# Designing a minibinder for a DUF1292 protein

Target, a DUF1292 domain-containing protein from Bacillaceae: MNIKETDLLREKYGSEITLYDEEDQEHLFHLLMELEFDGKHYAYFQSPDAEEGEIEVLKVEQLADGELELRYIDDNEWEDASEIFDIWTNKYD

Starting binder, 86 residues: SELDALSPRDRRKYLFAARMFYWFGLPIIESARAAGATVTLVVRPRRERDEEDEDEDGERLVFIGDLIIERDGERRIIRLRARFHR

Predicted starting complex, target first:
């Protein structure tokens, strides 16, 4: 299994990414880590919207114009994201 | 008992959340320990209402991670959350 850390989002947008919600409210997300395996790219964020921060896992997809889109992962994708994270982080034990 | 009530799938989500809290919390944990504090991570499930969810079960599973930092009889809690979206 060839899991690698990538910095595709970090290089394009930096470690702190500003997103706007439907009400044009600005939200700052802190990018913690990006992992890639088998064409799947997951990004791990700490969101400041919760008073003490919330860790979110989003999927990174490349649009036809070369821009990157973040979307929520569904329940089936949680098992993939968890397995990839476990394998990657256990390499440093 | 709350952990005993989790389905096998939700228990895997619990473990995932706990590992993320630990891994991303390591800088805080290591800094606090270097300063002479003890650090404990406590992770538990919590059901919260999701008023945006039309399915009307009305609840979604959230995991709460408390980093409890104790030094010289004083105690500070840093709370982390993990919510799984659909």
């Amino acid at each position: 299994m060839n899991i690698k850390e990538t910095d595709l989002l970090r290089e394009k947008y930096g470690s702190e990414i500003t997103l706007y919600d439907e009400e044009d409210q600005e939200h700052l997300f802190h990018l913690l880590m990006e992992l890639e395996f088998d064409g799947k790219h997951y990004a791990y964020f700490q969101s400041p919207d919760a008073e003490e921060g919330e860790i979110e896992v989003l999927k990174v997809e490349q649009l036809a114009d070369g821009e990157l889109e973040l979307r929520y992962i569904d329940d089936n994708e949680w098992e993939d994201a968890s397995e990839i994270f476990d394998i990657w982080t256990n390499k440093y034990d | 008992s709350e952990l005993d009530a989790l389905s096998p799938r939700d228990r895997r989500k619990y473990l995932f959340a706990a590992r993320m809290f630990y891994w991303f919390g390591l800088p805080i944990i290591e800094s606090a320990r270097a300063a002479g504090a003890t650090v404990t991570l406590v992770v538990r499930p919590r059901r919260e209402r999701d008023e945006e969810d039309e399915d009307e079960d009305g609840e979604r599973l959230v995991f709460i991670g408390d980093l409890i930092i104790e030094r010289d009889g004083e105690r500070r809690i840093i709370r982390l959350r993990a919510r799984f979206h659909r």

The site on the target includes strand residues such as Y44 and E52 to V57, a helical face from W78 to Y92, and nearby loops rich in acidic residues. All structures and outcomes here are computer predictions of binding, and none has been measured. Each candidate is made from, and compared with, the parent sequence, meaning the best design so far.

## 1. F84S

The starting binder has no reliable pose, so F84, in its third strand, has no known partners. What does the small, polar replacement F84S do?

It is predicted to destabilize the complex and is dropped. The pose stays uncertain, so contacts cannot explain the result.

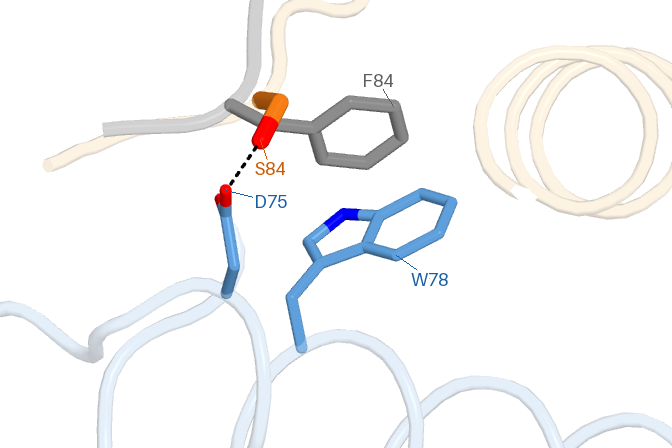
F84S near target D75 and W78, with the old side chain gray, the new one orange and target residues blue. Here and below, any dashes link polar atoms that lie close in one sampled model; the description keeps to bonds found in a majority of the models.

## 2. A82V

Binder A82, on the same strand, also lacks known partners. How does A82V fare?

This replacement is predicted to stabilize the complex, and the candidate becomes the parent sequence. A defined pose emerges, with V82 against target I55. Valine suits strands and offers more nonpolar surface than alanine, and either property could help.

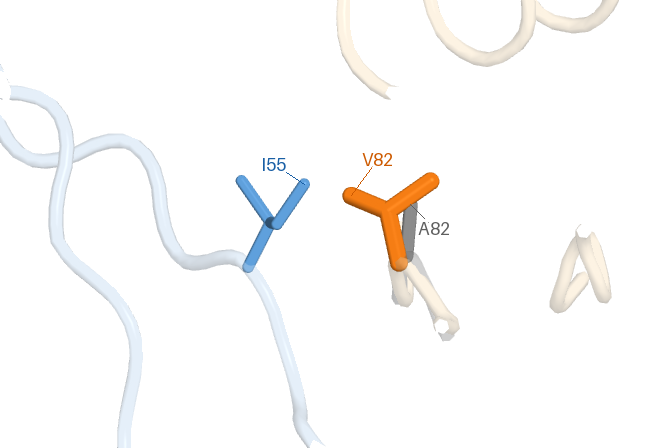
A82V beside target I55.

## 3. F16N, L80N and H85I

F16, in the binder's first helix, rests on target A81, S82 and F85. Binder L80 grazes target Q46 and G53, while the binder's loop residue H85 hydrogen-bonds to target E56 and leans on Y72. What follows from F16N, L80N and H85I together?

The complex is predicted to be greatly destabilized, and no dependable pose remains. Losing the phenyl ring or the histidine's hydrogen bond could matter, but the effects cannot be separated.

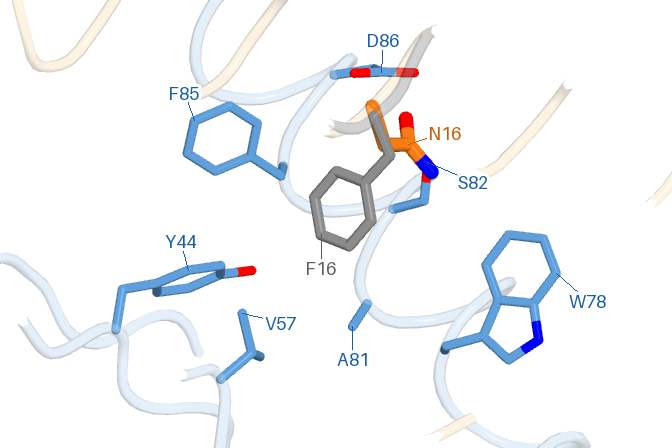
F16N laid onto the earlier pose, near target A81, S82 and F85.

## 4. K13R

K13, in the binder's first helix, lies against target W78. Does K13R, which keeps the charge, make a difference?

Predicted stability is about the same, so lysine stays. R13 forms a salt bridge with target D75, but binder R9 loses its bonds to target E79 and the D75 backbone, and binder R83 leaves target E54. Gain and losses may cancel.

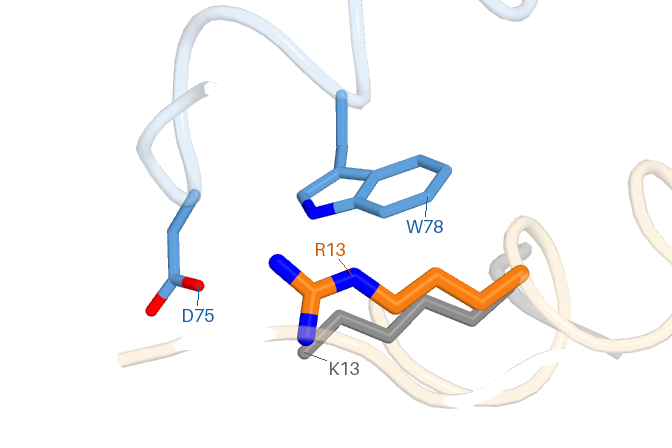
K13R with target D75 and W78.

## 5. R81F, V82A and R86Q

Binder R81 pairs its backbone with target G53 and I55 and forms a salt bridge with E54. Binder V82 touches target I55, and binder R86, in a loop, only brushes target D75. What do R81F, V82A and R86Q do?

Together they are predicted to destabilize the complex severely, leaving its pose unresolved. Undoing the helpful valine is a plausible cause, though removing two positive charges near an acidic surface may contribute.

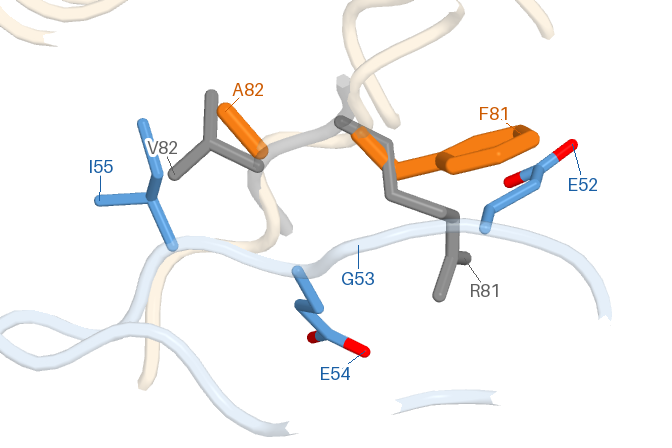
R81F and V82A laid onto the earlier pose, along target E52 to I55.

## 6. L80K

L80, in the binder's third strand, makes only glancing contact with target Q46 and G53. How does the positively charged replacement L80K compare?

It is predicted to stabilize the complex greatly and is carried forward. K80 packs against target Q46 and G53 and hydrogen-bonds to the D49 backbone. Binder R79 now pairs its backbone with target E51 and G53, and binder R76 forms a salt bridge with target E51, although some packing elsewhere is lost. Lysine's long chain and amino tip probably anchor the strand beside this acidic loop.

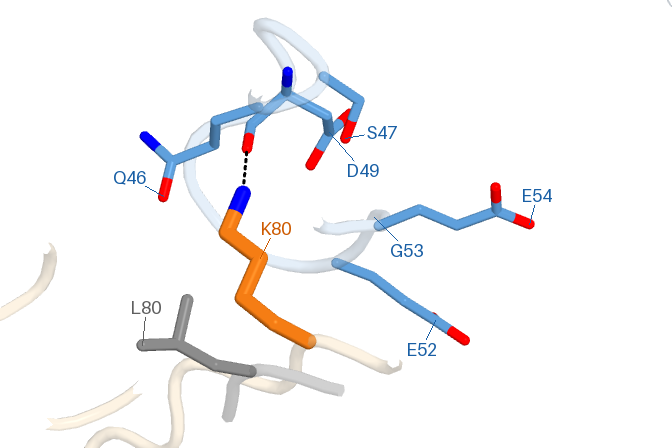
L80K among target Q46, D49 and G53.

## 7. K13R

In the new parent sequence, binder K13 both touches target W78 and forms a salt bridge with D75. What does K13R do here?

The complex is predicted to be about as stable as before, and lysine is retained. R13 keeps those contacts and adds a hydrogen bond to the target's D75 backbone, while binder R9 loses its own. The two arginines seem to compete for partners.

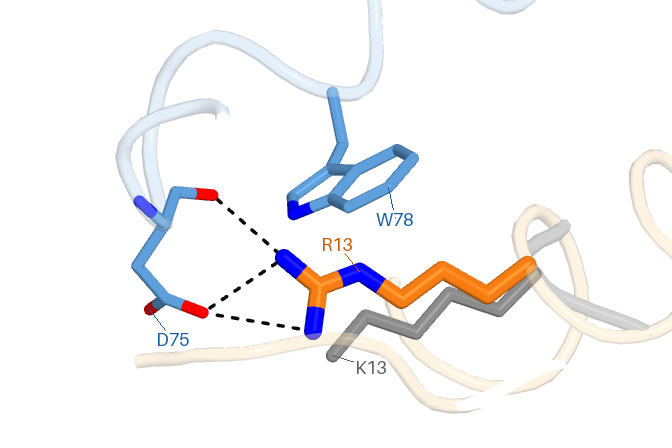
K13R beside target D75 and W78.

## 8. W23F

W23, in the binder's first helix, covers target F85, T89 and Y92. What happens with the smaller ring of W23F?

Predicted stability hardly moves, and the parent sequence stands. F23 keeps target F85 and T89 and trades Y92 for M33, so either aromatic side chain appears adequate.

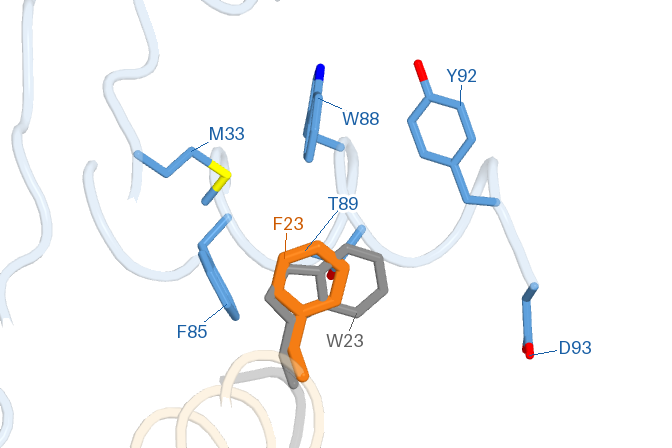
W23F near target M33, F85, T89 and Y92.

## 9. H85F

Binder H85 hydrogen-bonds to target E56 and rests on Y72. How does H85F, with a nonpolar ring, fare?

A large destabilization of the complex is predicted. The pose shifts, bringing the new ring against target residues including Y20, H27 and F29, while binder R9 and K13 lose bonds to target D75. Phenylalanine cannot make histidine's side-chain hydrogen bond, and its new packing apparently fails to repay the disruption.

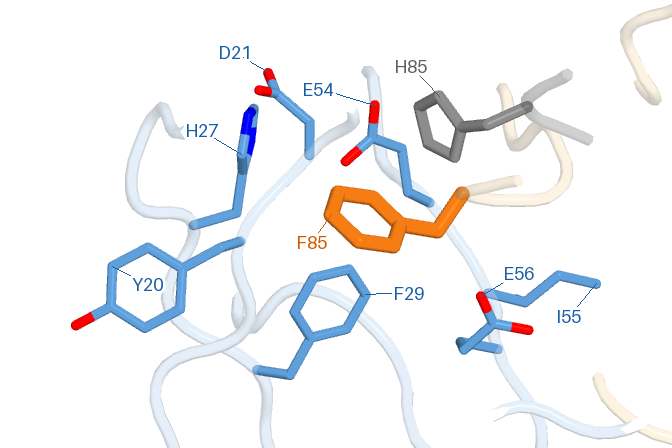
H85F near target Y20, H27, F29 and E56, with the old binder laid onto the new pose.

## 10. F16Y, E52N and V82A

Binder F16 sits on target A81, S82 and F85, the binder's loop residue E52 touches the like-charged target E23, and binder V82 meets target I55. What is the net effect of F16Y, E52N and V82A?

The candidate is predicted to destabilize the complex sharply and has no trustworthy pose. Any relief of charge repulsion may be outweighed by the lost valine or an awkwardly placed tyrosine hydroxyl, but no replacement is isolated.

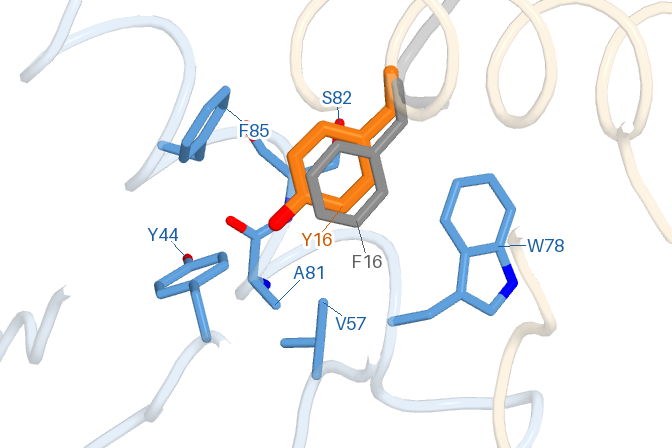
F16Y laid onto the earlier pose, near target A81, S82 and F85.

## 11. I77V

I77, in the binder's third strand, just reaches target E51. Does shortening it with I77V matter?

Little change in stability is predicted, so isoleucine stays. V77 skims target E51 in the same way, suggesting that the extra carbon contributes little.

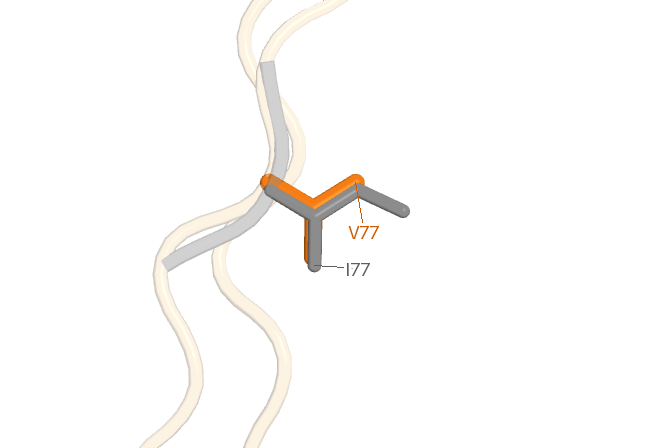
I77V, with no target residue close enough to be drawn.

## 12. R9I

R9, in the binder's first helix, bonds to both the side chain and backbone of target D75 and lies on W78. What does the uncharged replacement R9I do?

It is predicted to leave stability essentially unchanged and is not adopted. I9 retains only the contact with target W78. The lost bonds may be worth little because they are exposed to water, or because binder K13 also serves target D75.

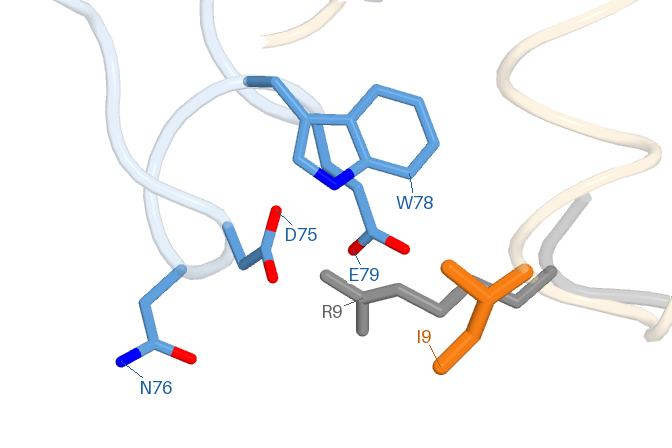
R9I near target D75 and W78.

## 13. V82W

Binder V82 packs against target I55. How does the much larger side chain of V82W fare?

The prediction is a strongly destabilized complex. W82 contacts target V57 instead, while binder F16 loses target A81 and binder K80 loses target Q46. Given alanine's earlier showing, this position seems to need moderate bulk, with tryptophan large enough to disturb its neighbors.

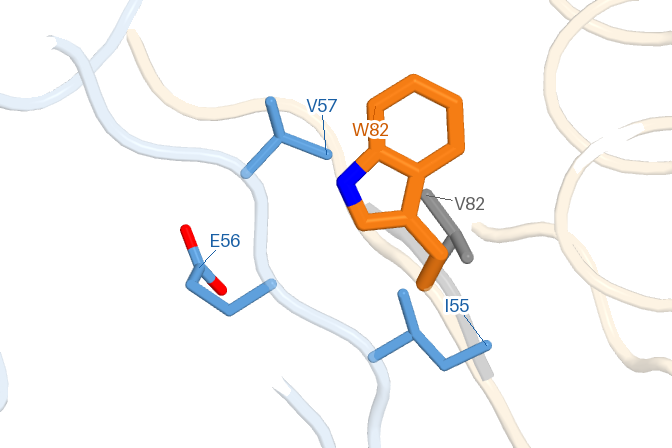
V82W beside target I55, E56 and V57.

## 14. F16L, F24W and R79K

In the binder's first helix, F16 contacts target A81, S82 and F85, and F24 nestles among target L32, M33, Y44 and F85. Binder R79 pairs its backbone with target E51 and G53. What comes of F16L, F24W and R79K?

Although each keeps its chemical class, the trio is predicted to destabilize the complex heavily, and no clear pose survives. Altered shapes in the hydrophobic patch are a plausible cause, since lysine could still make the backbone bonds, but this is untested.

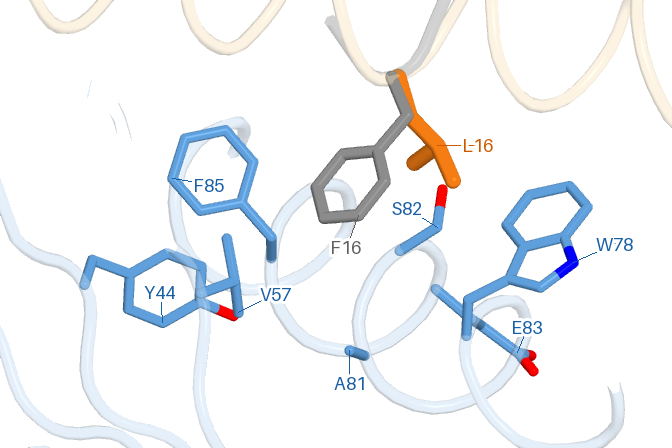
F16L laid onto the earlier pose, near target A81, S82 and F85.

## 15. M20L, I78M and R81Y

M20, in the binder's first helix, touches target Y44, V57 and F85. On the binder's strand, I78 touches target E51, and R81 has its salt bridge to target E54 and backbone bonds to G53 and I55. How do M20L, I78M and R81Y fare?

The combination is predicted to stabilize the complex, and all three enter the parent sequence. L20 adds target I55 to methionine's partners, and M78 rests on target A50. Y81 keeps the backbone pairing, packs on target E52 and E54, and hydrogen-bonds to that E52. Fuller packing may outweigh the lost salt bridge, though no single replacement can be credited.

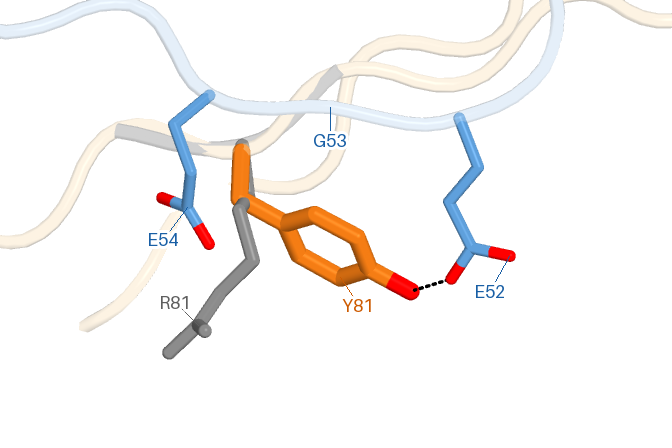
R81Y alongside target E52, G53 and E54.

## 16. K80L

Binder K80 lies on target Q46 and G53 and hydrogen-bonds to the D49 backbone. With its neighbors now changed, what does K80L do?

Restoring leucine is predicted to destabilize the complex greatly, and the pose becomes uncertain. This mirrors candidate 6 and supports a role for lysine's charged, hydrogen-bonding tip.

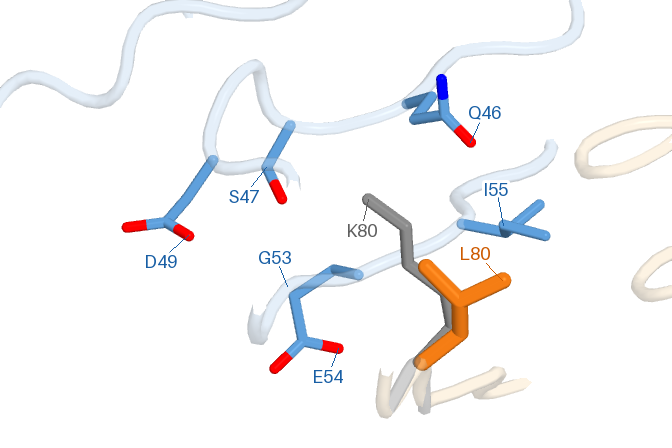
K80L laid onto the earlier pose, near target Q46, D49 and G53.

## 17. R9I

Binder R9 still bonds to target D75 and rests on W78. How does R9I fare in this parent sequence?

Again, stability is predicted to be much the same, and arginine stays. I9 makes only faint contact with target W78, which suggests that the interface depends little on this position.

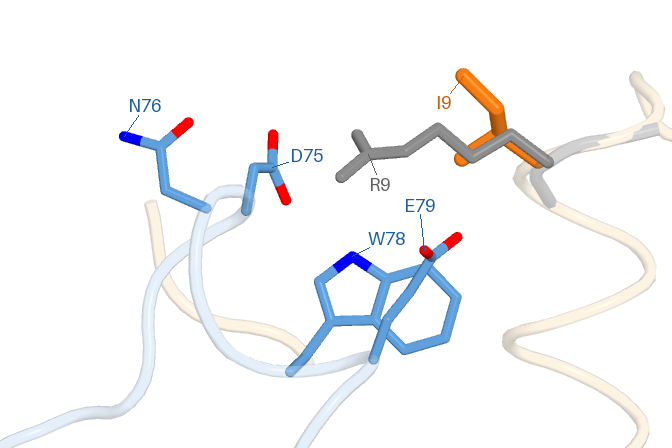
R9I with target D75 and W78.

## 18. E52D

The binder's E52 sits close to target E23, another negative charge. What does the shorter replacement E52D do?

The complex is predicted to be neither stabilized nor destabilized appreciably, so glutamate remains. D52 has no persistent target contact, implying that any repulsion was minor.

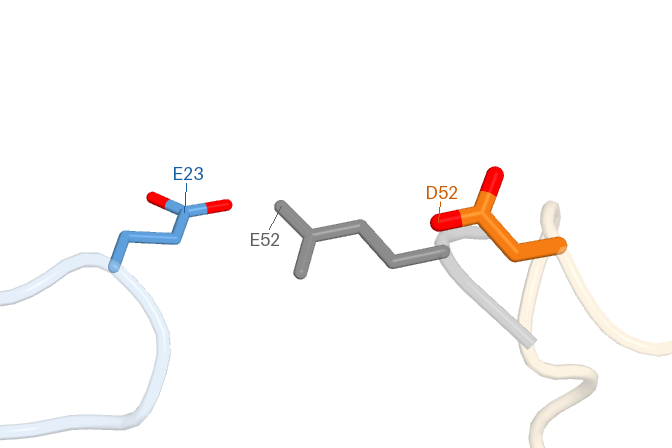
E52D near target E23.

## 19. L20E

Binder L20 sits among target Y44, I55, V57 and F85. What is the effect of L20E?

It is predicted to destabilize the complex drastically, with no credible pose left. Methionine and leucine both fit here, whereas glutamate would probably bury a charge among hydrophobic side chains on an already acidic target.

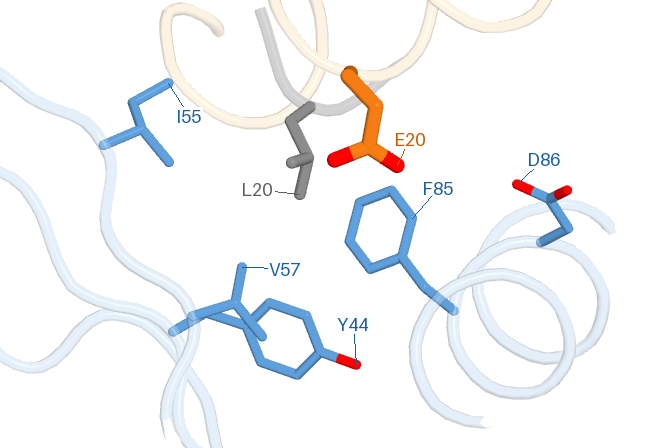
L20E laid onto the earlier pose, among target Y44, I55, V57 and F85.

## What the predictions favor

The best design is candidate 15, carrying M20L, I78M, L80K, R81Y and A82V. Its modelled interface is well defined, and its complex is predicted to be far more stable than the starting one.

Final binder: SELDALSPRDRRKYLFAARLFYWFGLPIIESARAAGATVTLVVRPRRERDEEDEDEDGERLVFIGDLIIERDGERRIMRKYVRFHR

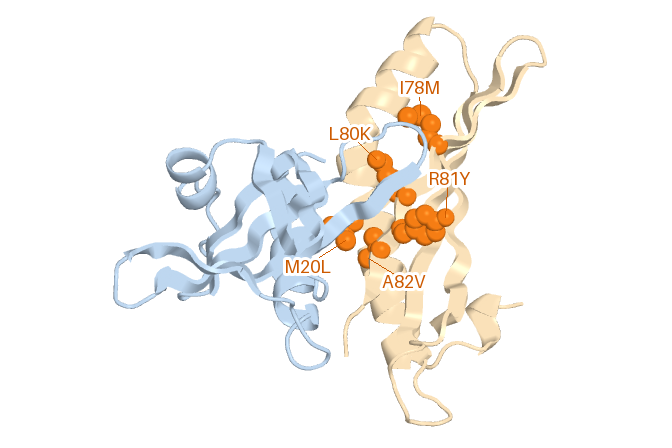
The final complex, with the target pale blue, the binder pale orange and side chains that differ from the start as orange spheres.

The predictions favor a binder strand whose backbone, at positions 79 and 81, pairs with target E51, G53 and I55. The clearest side-chain preferences are lysine at binder position 80, reaching the target's D49 backbone, and valine at 82, against target I55. Histidine at binder position 85, bonded to target E56, is preferred over phenylalanine.

They also favor a hydrophobic helix face over target Y44, V57 and F85, with leucine or methionine at binder position 20 and either tested aromatic at 23. Binder F16 and F24 look worth keeping, although they were changed only in combinations. Binder positions 9, 13, 52 and 77 tolerate the replacements tried.

The choices to avoid are a negative charge at binder position 20, leucine at 80, alanine or tryptophan at 82, and phenylalanine at 85.